# Editing an antibody against a GIY-YIG nuclease family protein

The target is a GIY-YIG nuclease family protein from Betaproteobacteria, possibly a single domain of it. Its site combines an aromatic-rich helical face, a short stretch of strand and nearby loops.

Target sequence: MDTGSYYVFGLGSGADDLHYIGWTEKSPGREPQQIYSDLAGSGRDDVARWVTQALDSGAIDIFEIETARSAEDARECAQFWGEYYRWLGLEVKAVLC

Starting antibody Fv: VH: QVQLQESGPGLVKPSETLSLTCTVSGFSVKDAILHWVRQAPGKGLEWLGVIDRDGDTYYNTPFTSRLTISVDTSKNQFSLKLSSVTAADTAVYYCARETVHGTDHWGQGTLVTVSS VL: EIVLTQSPDFQSVTPKEKVTITCRASQSIYKALHWYQQKPDQSPKLLIKHASTLASGIPSRFSGSGSGTDFTLTINSLEAEDAATYYCQQSYSPRSTFGQGTKLEIK

A model of the two together, with the target as the first chain:
Amino acid sequence: MDTGSYYVFGLGSGADDLHYIGWTEKSPGREPQQIYSDLAGSGRDDVARWVTQALDSGAIDIFEIETARSAEDARECAQFWGEYYRWLGLEVKAVLC
Amino acid sequence: QVQLQESGPGLVKPSETLSLTCTVSGFSVKDAILHWVRQAPGKGLEWLGVIDRDGDTYYNTPFTSRLTISVDTSKNQFSLKLSSVTAADTAVYYCARETVHGTDHWGQGTLVTVSS
Amino acid sequence: EIVLTQSPDFQSVTPKEKVTITCRASQSIYKALHWYQQKPDQSPKLLIKHASTLASGIPSRFSGSGSGTDFTLTINSLEAEDAATYYCQQSYSPRSTFGQGTKLEIK
Repeated sequence: MDTGSYYVFGLGSGADDLHYIGWTEKSPGREPQQIYSDLAGSGRDDVARWVTQALDSGAIDIFEIETARSAEDARECAQFWGEYYRWLGLEVKAVLC
Repeated sequence: QVQLQESGPGLVKPSETLSLTCTVSGFSVKDAILHWVRQAPGKGLEWLGVIDRDGDTYYNTPFTSRLTISVDTSKNQFSLKLSSVTAADTAVYYCARETVHGTDHWGQGTLVTVSS
Repeated sequence: EIVLTQSPDFQSVTPKEKVTITCRASQSIYKALHWYQQKPDQSPKLLIKHASTLASGIPSRFSGSGSGTDFTLTINSLEAEDAATYYCQQSYSPRSTFGQGTKLEIK
């Protein structure tokens, strides 16, 4: 009965920048603008400010890292890849829950 | 227009050092995670090593005493040196870029033959 | 060292059939497993990243699954252009490794 899909996404300013990792039920490939709108309107002021500024500058890129079948899987996935990219030297600022 | 291009001598004598350069365009080597991979004729892919964005290198275990990977940011290149080569080092050598989208850009490869 | 063992080493297949290739890791690698296609005299091409995420521009007949130690690449309805050698790769460790490869040929 686990038919829901969660998209674990990466968000940054280019191929070598991963600023945030989060998850959503919306597809980064099909619905990027809706995800930006959700984040800009989120209760996290730092995220909303960053997204708004990145949209204004045009330096914003969102992409699918992988899919998950539950919020618990999505959180674990986001934490793993966040640690992986930090380990490779990228400055991942936060994992969004 | 991300491009990677391997270059170097096609023939190297046994016991000498194999030296290859990967010239890139469309990105800066200082911002990149870069791999070397080789493939002996008729054989599978063999991962050799990576240099990460912090400049730390990680090498495949059999190569740790012979392999050096480095970057030259002024020329936007990275390089591979493999010392004390034998015929077993004859292969096509690839450079590749890893991004948040995976290792999705590869050079065309260059054949290096180790022979007297 | 994390060893990846692919199965089968070779498979001769008929067009439009479903093809399954497996990759087994010697230890858990979570979902840090990627699949590549390589045609003769060409560079490897990324097909699937993170066990199941299709790379950009890859046809939907390709899919991947698995987590931990057992992973599968599936080609639904094989096309003639899919004749190639397929490799899995792990990035769980900074010292990456490839599987030995699986060659697919068309009957």

Antibody residues are labelled heavy or light, and numbering is sequential along each chain. Nothing here has been assayed: every structure and every effect on binding is a model's prediction. Each candidate is compared with its parent, the best design so far.

## The heavy loops and their light-chain neighbours

What happens with heavy T99P and light P94R? The threonine, in CDR-H3, rests on target A15, and the proline, in CDR-L3, lies against target W87.

Prediction: The pair is expected to hurt greatly, and no reliable pose emerges. Adding one proline and removing another may disturb both loops.

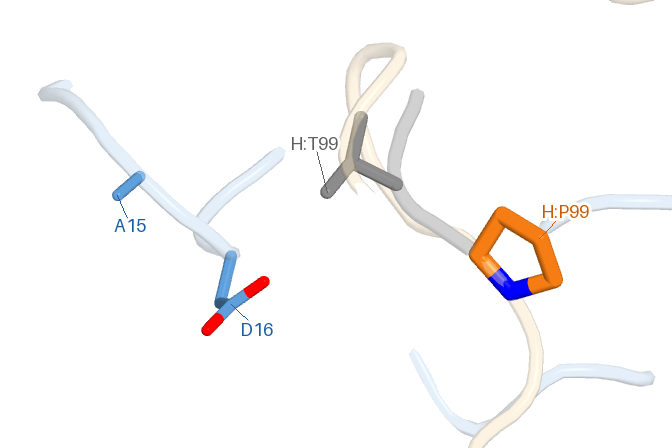
Heavy T99P beside target A15 and D16, with the old side chain gray, the new one orange and target residues blue. Dashes in these pictures mark polar contacts in a single prediction; a bond that most other predictions lack is treated as absent in the text.

How about heavy T99Q with heavy Y58R? Here the threonine on target A15 changes alongside a CDR-H2 tyrosine that grazes target W87.

Prediction: The predicted effect is strongly negative. The antibody's placement is uncertain, so contacts cannot explain the loss.

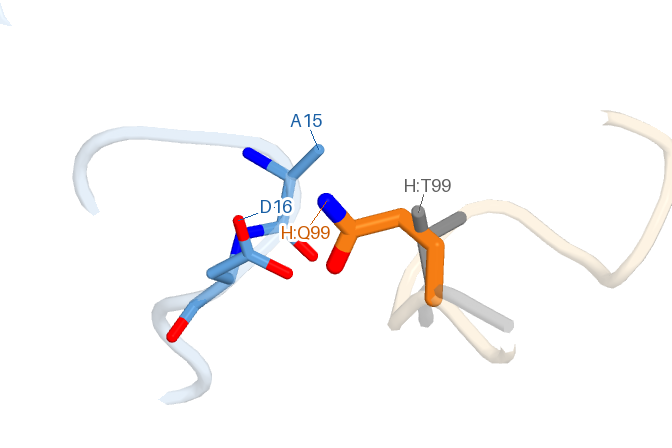
Heavy T99Q, laid onto the parent's pose, near target A15 and D16.

What do heavy R53W and heavy E98N do? The CDR-H2 arginine hydrogen-bonds to the backbones of target D16 and L88 and touches target G89 and L90. The CDR-H3 glutamate hydrogen-bonds to target Y84.

Prediction: Predicted binding is sharply reduced, with no convincing complex. Tryptophan may fit the target loop poorly, or the shorter asparagine may miss the tyrosine.

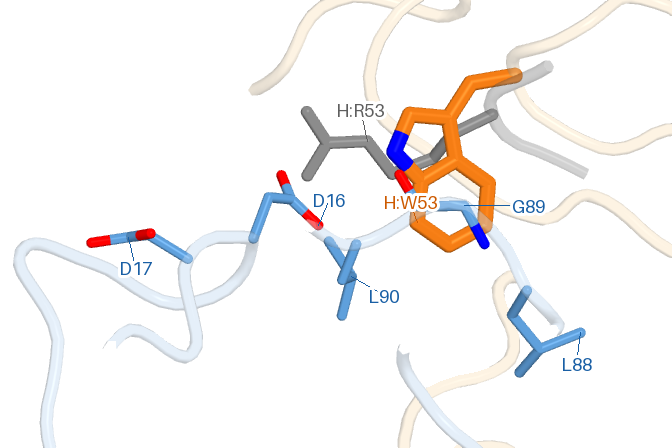
Heavy R53W, laid onto the parent's pose, near target D16, L88, G89 and L90.

## Along the strand and its adjoining loop

How do light A32M and light T53F fare? The CDR-L1 alanine sits against target F80 and W81. The CDR-L2 threonine touches target E64 and hydrogen-bonds to the backbone of target I65.

Prediction: This candidate is far inferior by the score and lacks a dependable pose. Both side chains grow, so crowding is plausible.

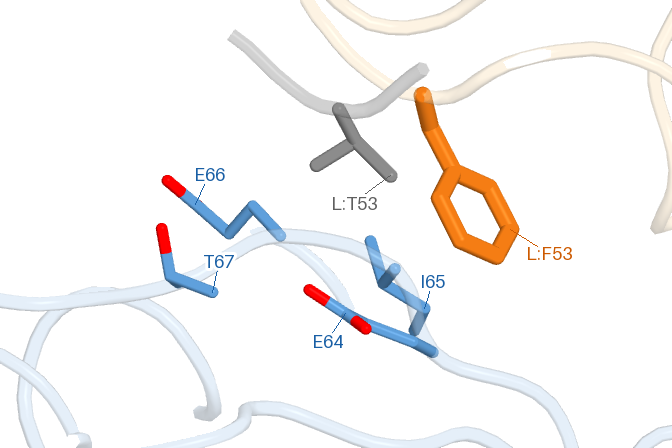
Light T53F beside target E64, I65 and E66.

What follows from heavy E98A with light H50F? The glutamate bonds to target Y84, while the CDR-L2 histidine contacts target I65 and W81 and hydrogen-bonds to the former's backbone.

Prediction: The edits are expected to hurt badly, leaving the pose unresolved. Neither new side chain can hydrogen-bond, which may be the cost.

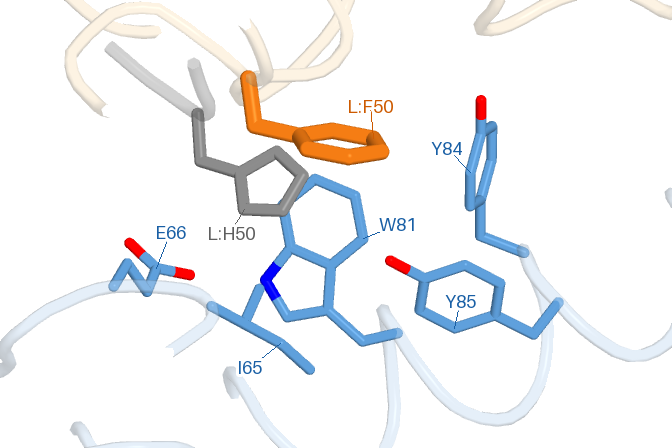
Light H50F among target I65, W81, Y84 and Y85.

What if heavy R97F accompanies light K49M? The CDR-H3 arginine forms a salt bridge with target D16, and the framework lysine skims target F63 and E64.

Prediction: Predicted binding is greatly reduced, and no clear arrangement appears. Removing two positive charges near acidic target residues could be responsible.

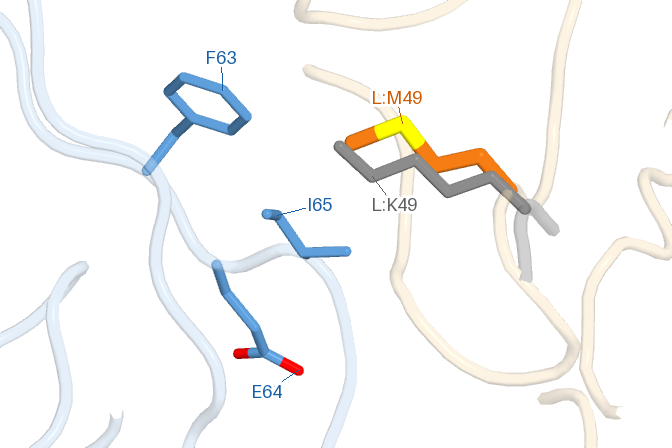
Light K49M near target F63, E64 and I65.

Where do heavy Y58W and heavy T99A lead? The tyrosine brushes target W87, and the threonine meets target A15.

Prediction: The predicted effect is very negative, without a trustworthy pose. Three replacements of heavy T99 have now fared poorly, suggesting that it supports the loop's shape, although each has a companion edit.

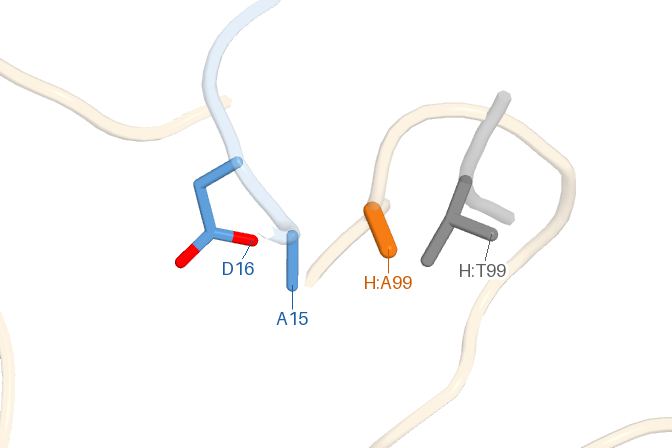
Heavy T99A beside target A15 and D16.

And heavy V100Y with light Y30K? The CDR-H3 valine contacts target A15 and F63, and its backbone hydrogen-bonds to target A15 and Y85. The CDR-L1 tyrosine covers target C77 and F80, bonding to the cysteine's backbone.

Prediction: By the score, this pair is much inferior, and its placement is doubtful. Tyrosine may overfill the valine's space, while lysine offers the helix no ring.

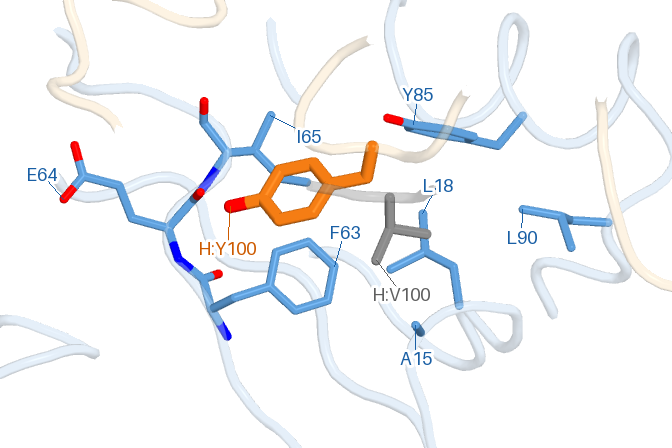
Heavy V100Y, laid onto the parent's pose, near target A15, F63 and Y85.

What comes of heavy R97H and light T53L? The arginine pairs with target D16, and the threonine lies on target E64 while bonding to the backbone of target I65.

Prediction: Predicted binding is improved, and this candidate becomes the parent. Histidine hydrogen-bonds to target D16, which phenylalanine's side chain cannot do. Leucine gives up the backbone bond but packs against target E64 and I65, perhaps fitting where a rigid ring does not. Neither edit can be credited alone.

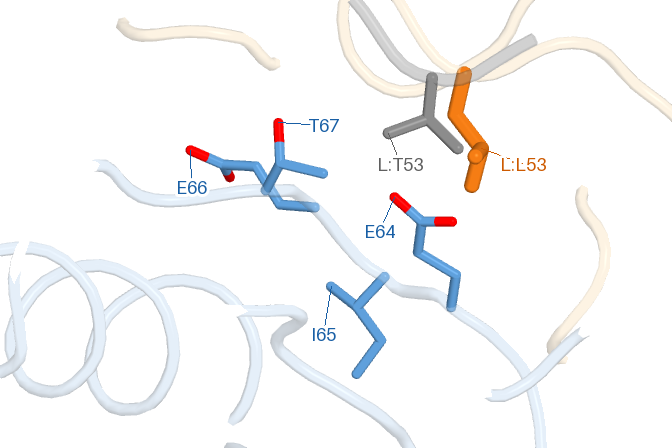
Light T53L beside target E64, I65 and E66.

What about heavy H101E with the reversal light L53T? In this parent, the CDR-H3 histidine hydrogen-bonds to target D61 and touches target F63, and the leucine lies along target E64 and I65.

Prediction: The combination is expected to hurt severely, with no settled pose. Glutamate may repel target D61, and the leucine's packing may also be missed.

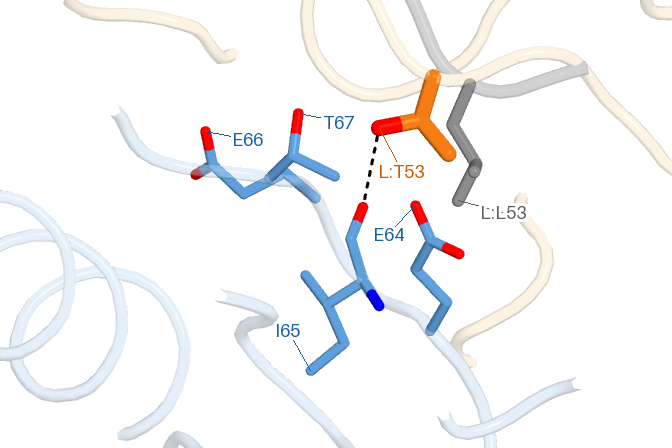
Light L53T beside target E64, I65 and E66.

## The helical face and its rim

How do heavy Y58L and heavy H97N compare with the parent? The tyrosine only just reaches target W87, and the histidine bonds to target D16.

Prediction: They are far inferior by the score, and the contacts are uncertain. Asparagine may fall short of the aspartate. Every candidate replacing heavy Y58 also suffers, so that residue may matter more than its faint contact suggests.

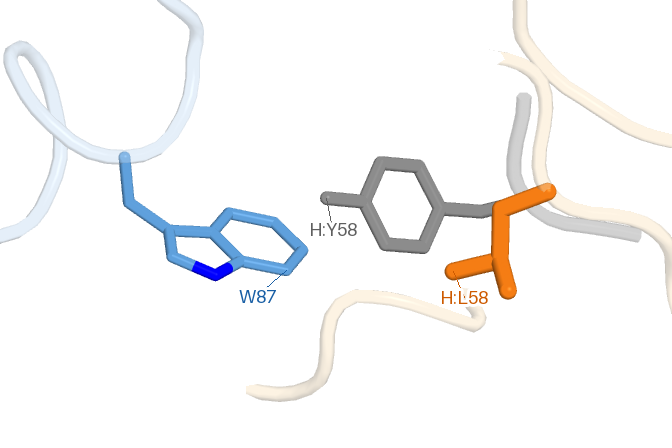
Heavy Y58L near target W87.

What is the effect of light H50Y and light S91Y? The histidine engages target I65 and W81, and the CDR-L3 serine sits against target Y84.

Prediction: The predicted effect is strongly negative, with no credible complex. Two large rings may find too little room against the helix's own aromatics.

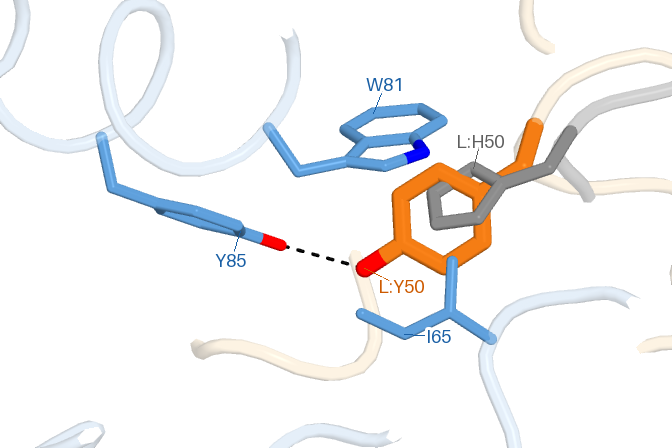
Light H50Y near target I65, W81 and Y85.

What do heavy F27L and heavy D54L bring? The CDR-H1 phenylalanine grazes target D16, and the CDR-H2 aspartate grazes target G89.

Prediction: Predicted binding is reduced. Heavy L27 remains marginal, heavy L54 settles on target G89, and heavy V100 gains packing against target Y85. These added contacts do not explain the decline.

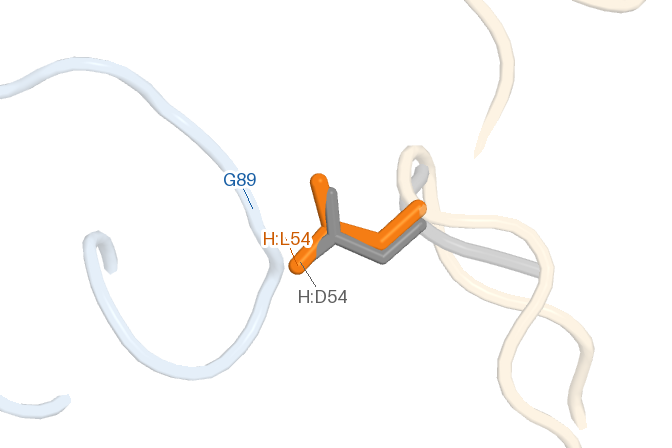
Heavy D54L near target G89.

How does the design respond to light K49F and light Y92R? The framework lysine skims target E64, and the CDR-L3 tyrosine leans on target F80.

Prediction: The pair is expected to help, and both edits carry forward. Light R92 still contacts target F80, while light F49 has no consistent target partner. The pose shifts: heavy I33 and D52 gain packing on target W87, and the aspartate also hydrogen-bonds to it. Heavy R53 and H97 lose their bonds to target D16, and heavy R53 leaves target L90. Closer engagement of the tryptophan may outweigh those losses.

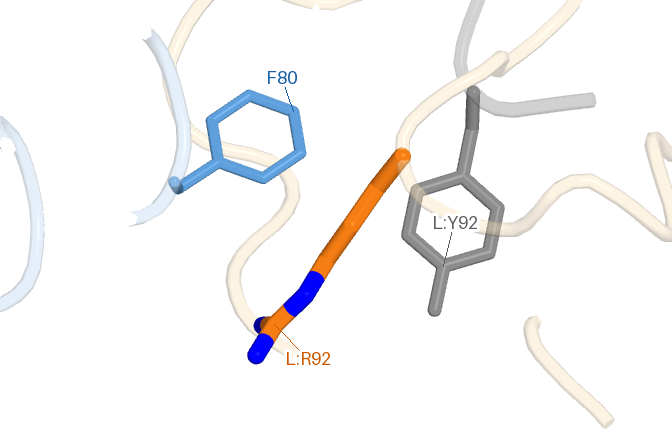
Light Y92R beside target F80.

What happens with heavy I33L and light Y30R? The CDR-H1 isoleucine now spans target W87 and L88, and the tyrosine covers target E66, C77 and F80.

Prediction: Predicted binding is sharply reduced. In a shifted pose, leucine keeps only target L88 and arginine only target F80, while light K31 loses its backbone bond to target E66. Heavy V100 gains target A15 and light P94 gains target W87, apparently too little compensation. The original shapes probably cover the helix better.

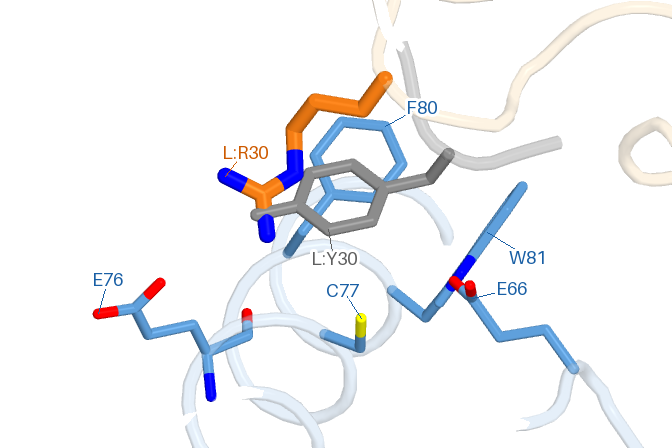
Light Y30R near target E66, C77 and F80.

Where do light H50K and light P94K take the design? In this parent, the histidine contacts target W81 and Y84, and the proline makes no lasting contact.

Prediction: The predicted effect is positive, making this the new parent. Light K50 lies against target W81 and Y85 and hydrogen-bonds to the latter. Light K94 reaches target W87, as does heavy V50. Lysine's flexible chain may suit these aromatic surfaces. The earlier light P94R has a different parent and companion edit, so it offers no clean comparison.

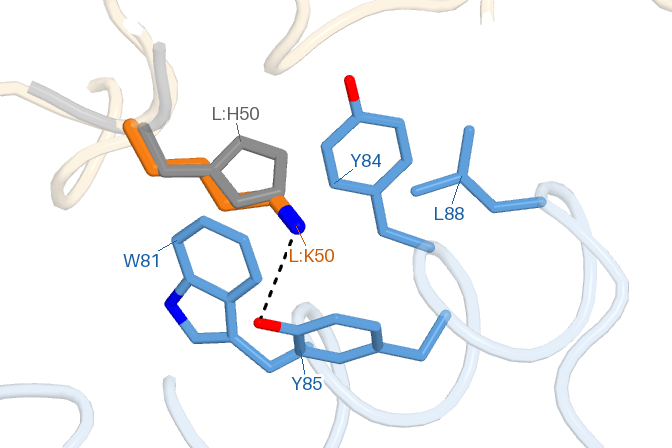
Light H50K among target W81, Y84, Y85 and L88.

What results from heavy R53H and heavy T99I? The arginine now rests on target G89, and the threonine brushes target L88.

Prediction: This candidate is inferior by the score. Histidine hydrogen-bonds to the backbone of target W87, and isoleucine still scarcely meets target L88. Heavy V100 loses target L88 and L90, and light S91 loses its bond to target Y84, suggesting that disturbed neighbours outweigh the new bond.

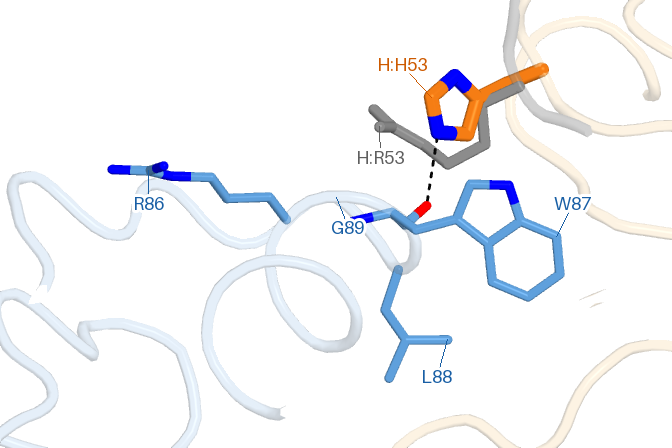
Heavy R53H near target W87, L88 and G89.

## The whole interface

The best design carries heavy R97H and light K49F, H50K, T53L, Y92R and P94K. Its predicted binding is greatly improved over the start, and its interface is modelled with confidence.

Final antibody Fv: VH: QVQLQESGPGLVKPSETLSLTCTVSGFSVKDAILHWVRQAPGKGLEWLGVIDRDGDTYYNTPFTSRLTISVDTSKNQFSLKLSSVTAADTAVYYCAHETVHGTDHWGQGTLVTVSS VL: EIVLTQSPDFQSVTPKEKVTITCRASQSIYKALHWYQQKPDQSPKLLIFKASLLASGIPSRFSGSGSGTDFTLTINSLEAEDAATYYCQQSRSKRSTFGQGTKLEIK

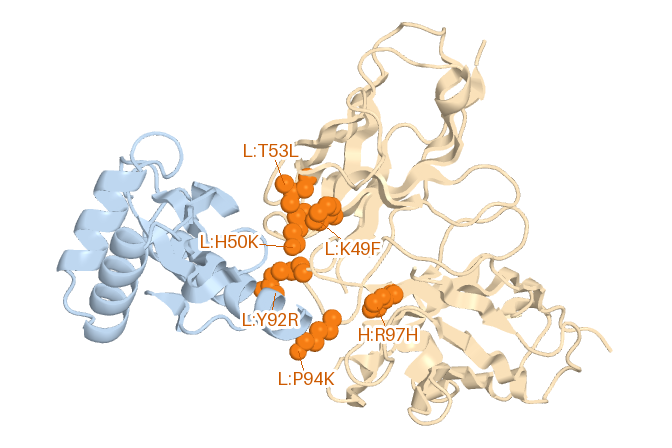
The final complex, with the target pale blue, the binder pale orange and side chains that differ from the start as orange spheres.

The predictions favor a binder that covers the helix's aromatic residues. Target F80 takes a ring at light Y30, a small side chain at light A32 and a long one at light R92. Target W81 and Y85 take the flexible light K50. Target W87 is surrounded by branched heavy I33 and V50, polar heavy D52 and long light K94, while the compact heavy V100 covers target L88 and L90.

They also favor hydrogen-bonding partners: heavy E98 and light S91 for target Y84, heavy H101 for target D16, and light S67 and the backbone of light K31 for target E66.

Because all edits come in pairs, single-position lessons remain tentative. With that caution, the predictions favor keeping heavy Y58 and T99, and avoiding larger rings at light 50 and 91, positive residues at light 30, and an acid at heavy 101.